Mutations in a minibinder against a Paramecium cyclin N-terminal domain-containing protein

The target is a cyclin N-terminal domain-containing protein from Paramecium, possibly a single domain of it. Its site spans helices and loops and mixes hydrophobic, polar and charged side chains.

Target sequence: MKGGAAVQQIVVIDKIQILLNKIFAYSNLAESKGQGICPNIFIRQQDIIENLVILQRMGVNDEIFVMGLFLVDRLTAKNKFYLNRRNIYNLLMTAIILSLKMYDDNQIVQNIYPIIFETNREVLNKMEKKFLKLIQYQLYVKTEDFFNYRARLLKLKE

Starting binder, 78 residues: SIKEYHKAVAEAAKEAFGDDKDAQTAALAGSLMFGLDPEEEGFEELLELYKEKGSSKSGSSDIDSEEFQEIYEEYLKR

A model of the two together, with the target as the first chain:
């Protein structure tokens, strides 16, 4: 039972870090080429990862993170939509909320809302509704598809 | 930071739609999900497109995938 700051290694969050590296690297490359006006406001990768760790400590398990990623991929595939450093946080958090409501206790959802978007529950509800409409209310994920996706995710390398 | 981004988009939506609380809320939700930059040229025009597409009572603020793609692609052209 010895191990310094013993937050157990979360394999899925490490894989999310790899995905974020790619999303942010692509965004940074476009900006360094002088493609239009560079925005002053950005979301840091570290901020996203820190919030995911907090959610884990509050009881969100790896299977919910995997489900959230699956739903984001479903949304982007159905809409020919590209992830960027500004949209990935809100899309992923919305998908995590929907996954929790579908597969878990609503109590966890109530506890994490202030962390995800501190002040405005009505905006969060609108994001959930928009997300659902964009995936044509196809929330169900076949068990086989889920485990195949999880296996691919766990094989990601830097 | 996440808070700074959310605040900036919220302020832009409030400035664009003022007293229309439903339009402001819908525009903010869409802008956050799509990752719009409130400081880029054309942001307010894109918010107005979201308001028009989402305000039909019979449509119930539904934007289908083709409408979303068109709006997003016009935003990217700028």
């Amino acid at each position: 039972m010895k191990g310094g700051a013993a937050v157990q290694q979360i394999v899925v969050i490490d894989k999310i870090q790899i995905l974020l590296n790619k999303i942010f690297a692509y965004s940074n490359l476009a900006e360094s080429k002088g493609q239009g006006i560079c925005p002053n406001i950005f979301i840091r990768q570290q901020d996203i990862i820190e919030n995911l760790v907090i959610l884990q400590r509050m009881g969100v398990n790896d299977e919910i993170f995997v489900m959230g990623l699956f739903l984001v991929d479903r949304l982007t595939a159905k809409n020919k939509f590209y992830l960027n450093r500004r949209n990935i946080y809100n899309l992923l958090m919305t998908a995590i909320i929907l996954s929790l409501k579908m597969y878990d206790d609503n109590q966890i959802v109530q506890n994490i809302y202030p962390i995800i978007f501190e002040t405005n529950r009505e905006v969060l509800n609108k994001m959930e509704k928009k997300f659902l409409k964009l995936i044509q209310y196809q929330l169900y994920v076949k068990t086989e598809d889920f485990f195949n996706y999880r296996a691919r995710l766990l094989k990601l390398k830097e | 930071s996440i808070k700074e981004y959310h605040k900036a988009v919220a302020e832009a939506a409030k400035e664009a739609f003022g007293d229309d609380k439903d339009a402001q809320t819908a525009a903010l939700a869409g802008s956050l999900m799509f990752g719009l930059d409130p400081e880029e040229e054309g942001f307010e025009e894109l918010l107005e497109l979201y308001k028009e597409k989402g305000s039909s009572k019979s449509g119930s603020s539904d934007i289908d995938s083709e409408e979303f793609q068109e709006i997003y692609e016009e935003y990217l052209k700028r």

All structures and binding changes described here are computational predictions, not observations. Each trial mutates the running best, which is initially the starting binder.

1. A29L enlarges an alanine in binder helix 2 that lies against target K126, M127 and K130. The model predicts a weaker interface, and the mutation is dropped. No reliable pose emerges, possibly because leucine lacks room here.

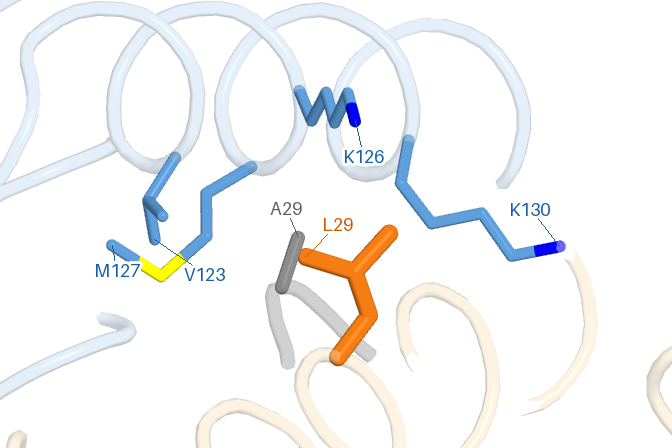
A29L is shown with the old side chain in gray, the new one in orange, and target V123, K126, M127 and K130 in blue. These views use one predicted model apiece and draw its polar contacts as dashes; only those that persist from model to model count as bonds in the text.

2. F34Y adds a hydroxyl to a helix 2 ring that rests on target F81. Against the running best, predicted binding is better, and Y34 is carried forward. The pose shifts: Y34 still meets F81 and gains a backbone hydrogen bond to target N84, while binder M33 gains one to target N87. The benefit may come from this reseating rather than from a direct hydroxyl contact.

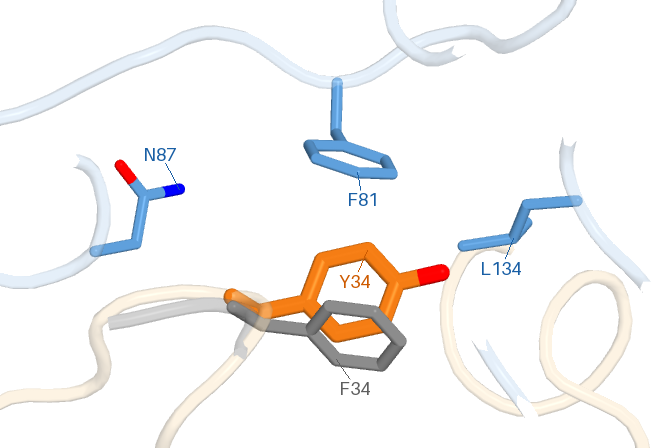
F34Y is shown with target F81, N87 and L134.

3. M33S shortens a helix 2 methionine nestled among target L91, M127, K130 and F131. With serine in place, the binder is predicted to fall far below the running best, so M33 stays. The variant cannot be placed with confidence. A small polar residue probably leaves this largely hydrophobic pocket unfilled.

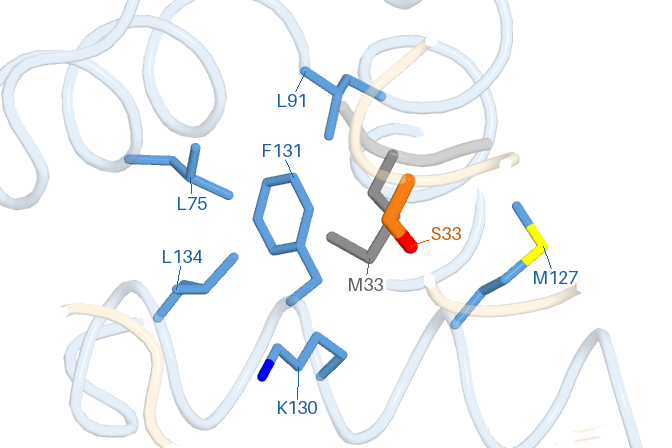
M33S is shown with target L91, M127, K130 and F131.

4. H6Q replaces a helix 1 histidine that hydrogen-bonds to target N90 and touches F117, while Y34L replaces the ring on target F81. The pair pushes predicted binding upward, and both are kept. Q6 and L34 preserve those contacts, and L34 adds a backbone hydrogen bond to target N87, although binder L32 loses its own to N90. Neither ring appears essential, but the gain cannot be assigned to either mutation alone.

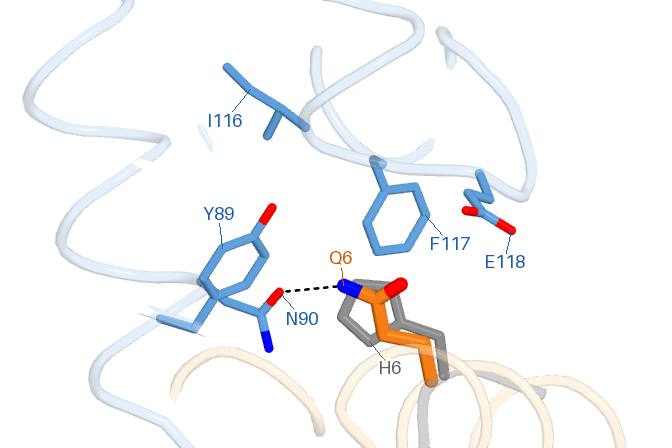
H6Q is shown with target Y89, N90 and F117.

5. M33Y replaces the methionine in the target's L91/M127/F131 pocket, and Q69E puts a charge on a helix 4 residue touching target N79. Predicted binding is far lower than for the running best, and neither is kept. Y33 reaches further, hydrogen-bonding to target T94 and the M127 backbone, while E69 only grazes target N79 and K80. Added contacts need not help: the ring may strain the pocket, or the looser N79 contact may be costly.

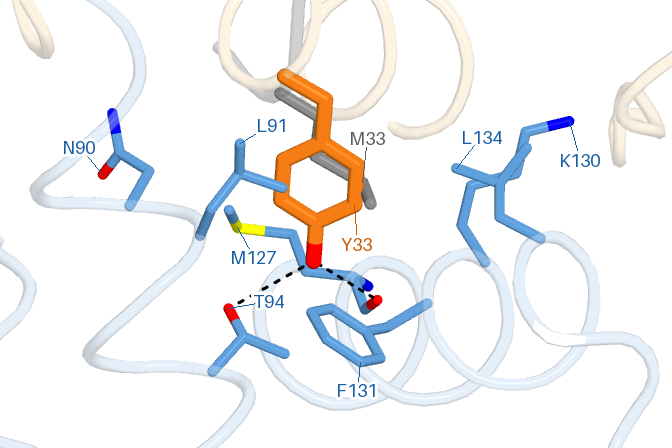
M33Y is shown with target L91, T94, M127 and F131.

6. L28V and A29E alter helix 2 neighbors, the first touching target V123 and the second K126 and M127. The model predicts a much weaker interface, and both are discarded. No dependable pose results. Glutamate may fit poorly despite the nearby lysines, and valine is less suited to helices than leucine.

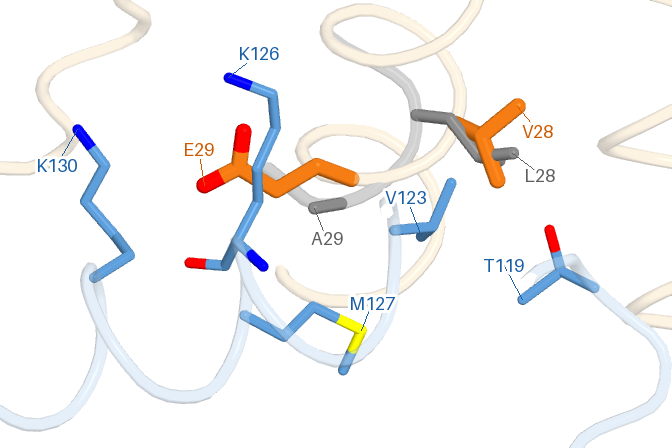
L28V and A29E are shown with target V123, K126, M127 and K130.

7. S1A changes the binder's first residue, whose backbone pairs with that of target F42, and A29Y puts a ring where alanine meets target K126 and M127. Relative to the running best, computed binding is far worse, and neither is retained. The pose is uncertain. Crowding at position 29 is the likelier cause, since alanine at position 1 could still form a backbone bond.

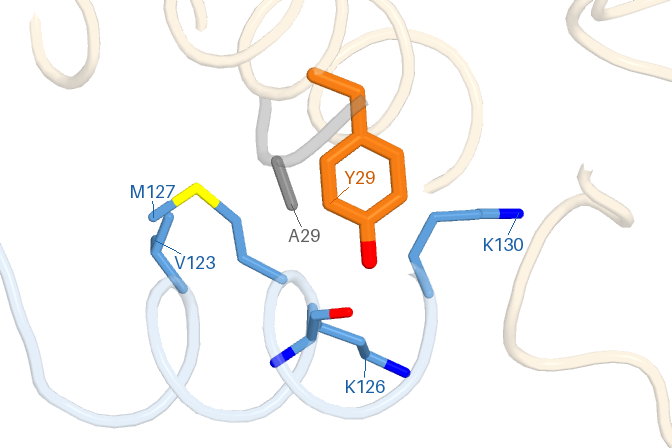
A29Y is laid onto the earlier design's pose beside target V123, K126, M127 and K130.

8. G30Y in helix 2 and L46I in helix 3 change residues with no stable target contact. With both in place, the binder is predicted to outbind the running best and replaces it. Y30 lies against target K130, while I46 forms no lasting contact. Binder M33 loses its bond to target N87, and binder D62 its salt bridge to K130. Ring packing along the lysine plausibly outweighs these losses, though G30Y is not tested alone.

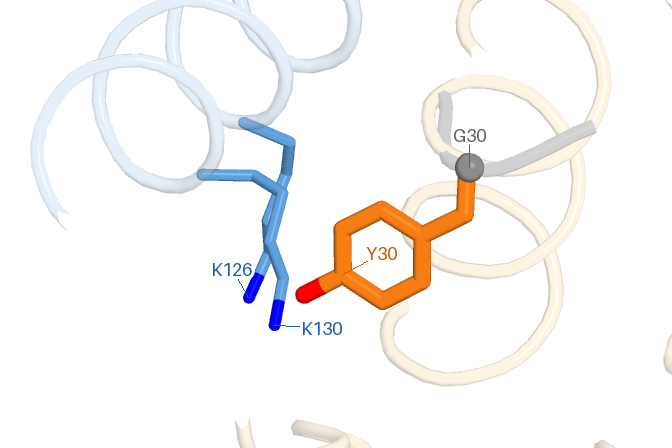
G30Y is shown with target K126 and K130.

9. L28I and M33V introduce beta-branched residues where helix 2 meets target V123 and the hydrophobic pocket, respectively. They drive predicted binding sharply downward and are dropped. I28 still touches V123, but V33 reaches only target M127, and binder L34 loses its hold on target F81 and N87. An underfilled pocket is a likely contributor, despite new contacts from helix 1.

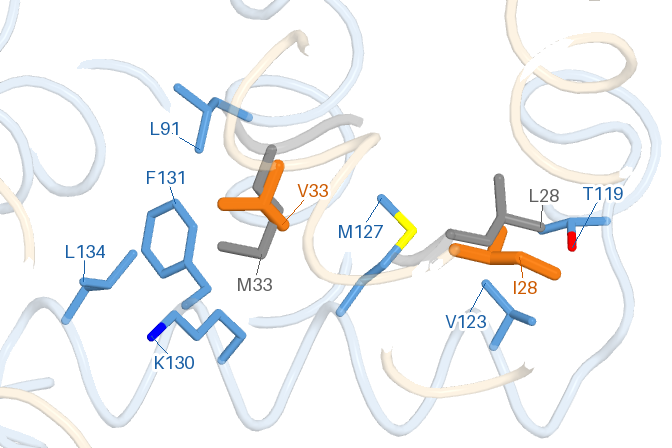
L28I and M33V are shown with target L91, V123, M127 and F131.

10. T25D changes a helix 2 threonine touching target E122 and V123, and A29V enlarges the alanine against target K126. Modelled binding is lower than for the running best, which stands. D25 forms a salt bridge with K126 but sits near the like-charged E122, while V29 contacts target K126 and M127. Repulsion, crowding or both may cancel the benefit of the bridge.

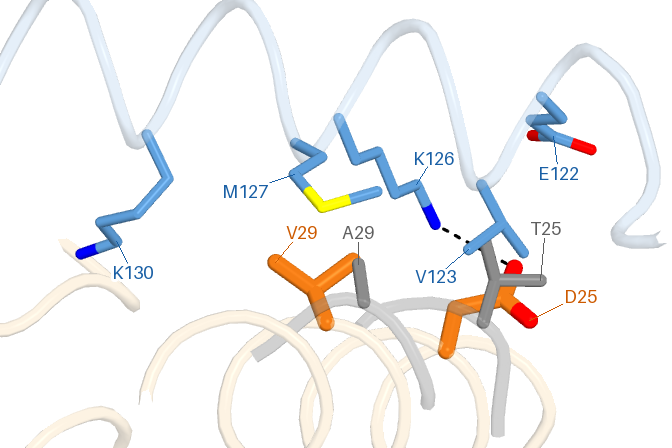
T25D and A29V are shown with target E122, V123, K126 and M127.

11. E39D shortens a loop residue lying on target C38 and I41. Y72H replaces a helix 4 tyrosine that touches target F81 and hydrogen-bonds to the Y82 backbone. The model predicts a weakened interface, so neither is adopted. D39 scarcely reaches its partners, and H72 keeps the F81 contact but loses the hydrogen bond. Both replacements may simply be too short.

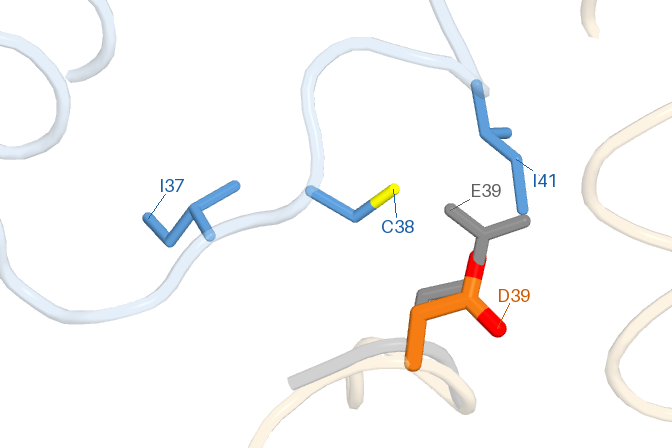
E39D is shown with target I37, C38 and I41.

12. L34P replaces the leucine that meets target F81 and bonds through its backbone to target N87, while E39T changes the glutamate on target C38 and I41. Compared with the running best, predicted binding is far worse, and both are rejected. No convincing pose is found. Proline lacks an amide hydrogen and may distort the end of helix 2, though the shorter threonine could contribute.

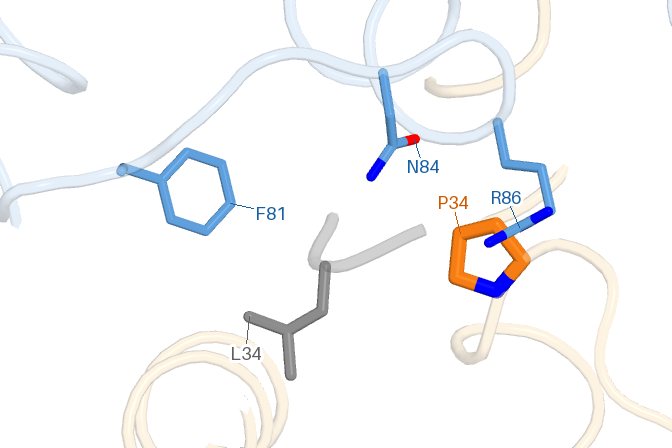
L34P is laid onto the earlier design's pose beside target F81, N84 and R86.

13. I63V trims a loop residue whose backbone bonds to target K130, and L76Y replaces a helix 4 leucine against target Y82. With these mutations, the binder is expected to underperform the running best, and neither is kept. V63 retains its bond, whereas Y76 trades Y82 for packing and a hydrogen bond with target N84. Binder L34 also loses its bond to target N87, so the exchange may cost more than it gains.

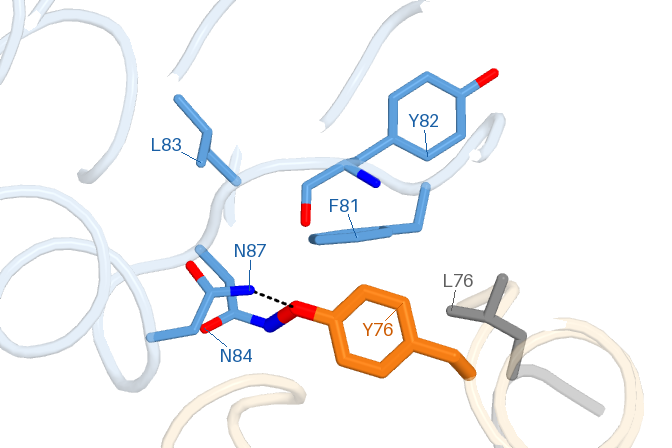
L76Y is shown with target Y82, N84 and N87.

14. L28F enlarges the leucine on target V123, and Y30E swaps the ring on target K130 for an acid. Together they lower predicted binding greatly and are discarded. Both new residues keep the same partners, so the contacts do not explain the drop. E30 forms no salt bridge with K130 despite its opposite charge.

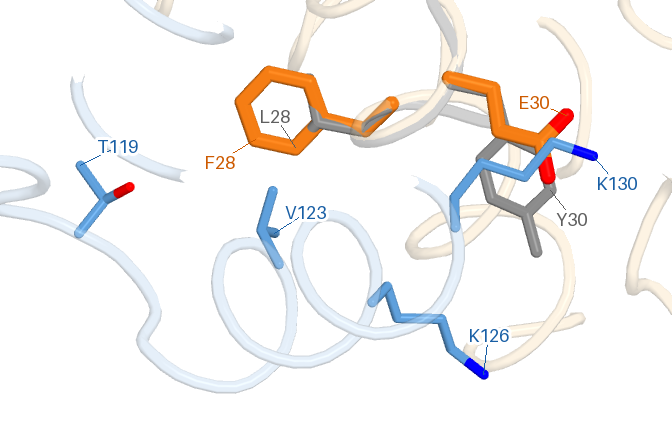
L28F and Y30E are shown with target V123, K126 and K130.

15. Y5L replaces a helix 1 tyrosine set against target I41, I43 and R86, and S65G changes a helix 4 serine that brushes target K130, K133 and L134. Computed binding is much lower than for the running best, which is unchanged. The model settles on no clear pose. Leucine may cover less of the patch than the ring does, and glycine may loosen helix 4.

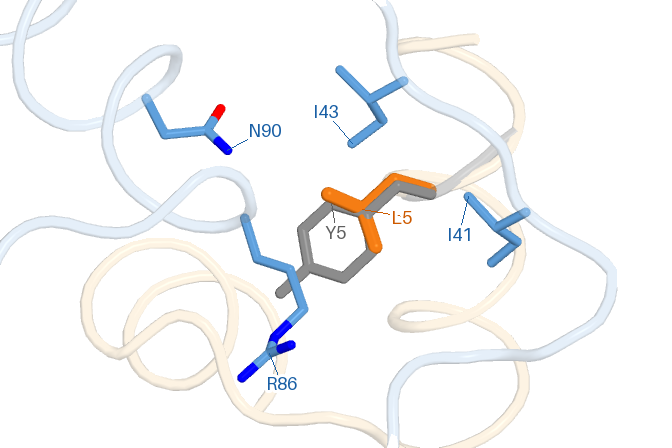
Y5L is shown with target I41, I43 and R86.

16. A29S adds a hydroxyl to the alanine beside target K126. The model predicts weaker binding, and alanine stays. S29 still touches K126, while binder M33 and D62 regain their bonds to target N87 and K130, respectively. These contacts do not account for the decline, but the position may disfavor polarity as well as bulk.

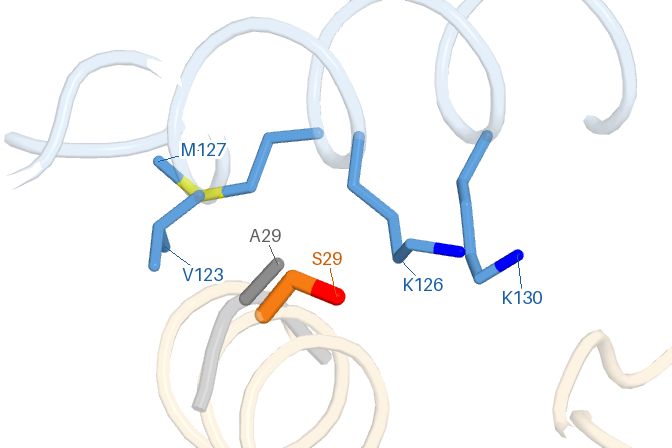
A29S is shown with target V123, K126, M127 and K130.

The overall best is the design from trial 8. It differs from the start by H6Q, G30Y, F34L and L46I, has a confidently modelled interface, and is predicted to bind far better.

Final sequence: SIKEYQKAVAEAAKEAFGDDKDAQTAALAYSLMLGLDPEEEGFEEILELYKEKGSSKSGSSDIDSEEFQEIYEEYLKR

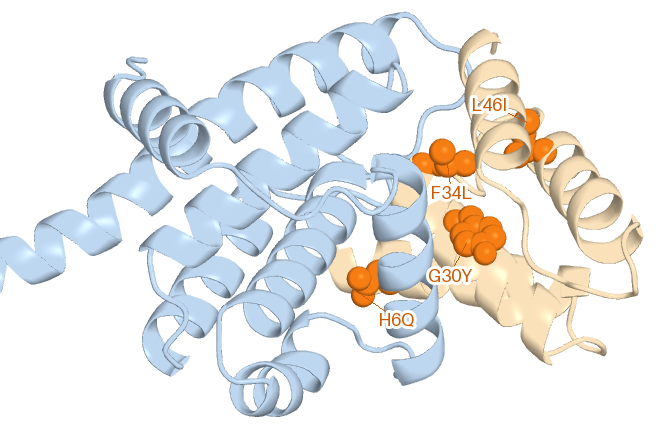
The final complex is shown with the target in pale blue, the binder in pale orange, and side chains that differ from the start as orange spheres.

The predictions favor an interface centered on binder helix 2. The clearest preferences are a long, flexible methionine at 33, among target L91, M127, K130 and F131, and a small, nonpolar alanine at 29. Paired mutations suggest leucine at 28 against target V123, tyrosine at 30 along target K130, and leucine at 34 on target F81 with its backbone free to hydrogen-bond.

On the flanks, where the evidence also comes from pairs, the favored binder has an aromatic Y5 on target I41, I43 and R86, and a polar Q6 bonding to target N90. Binder E39 is long enough to reach target C38 and I41, while binder Y72 and L76 cover target F81 and Y82. The predictions argue against bulk or polarity at 29, short or aromatic residues at 33, proline at 34, shorter side chains at 39 and 72, and acids placed on helix 2 merely because target lysines are near.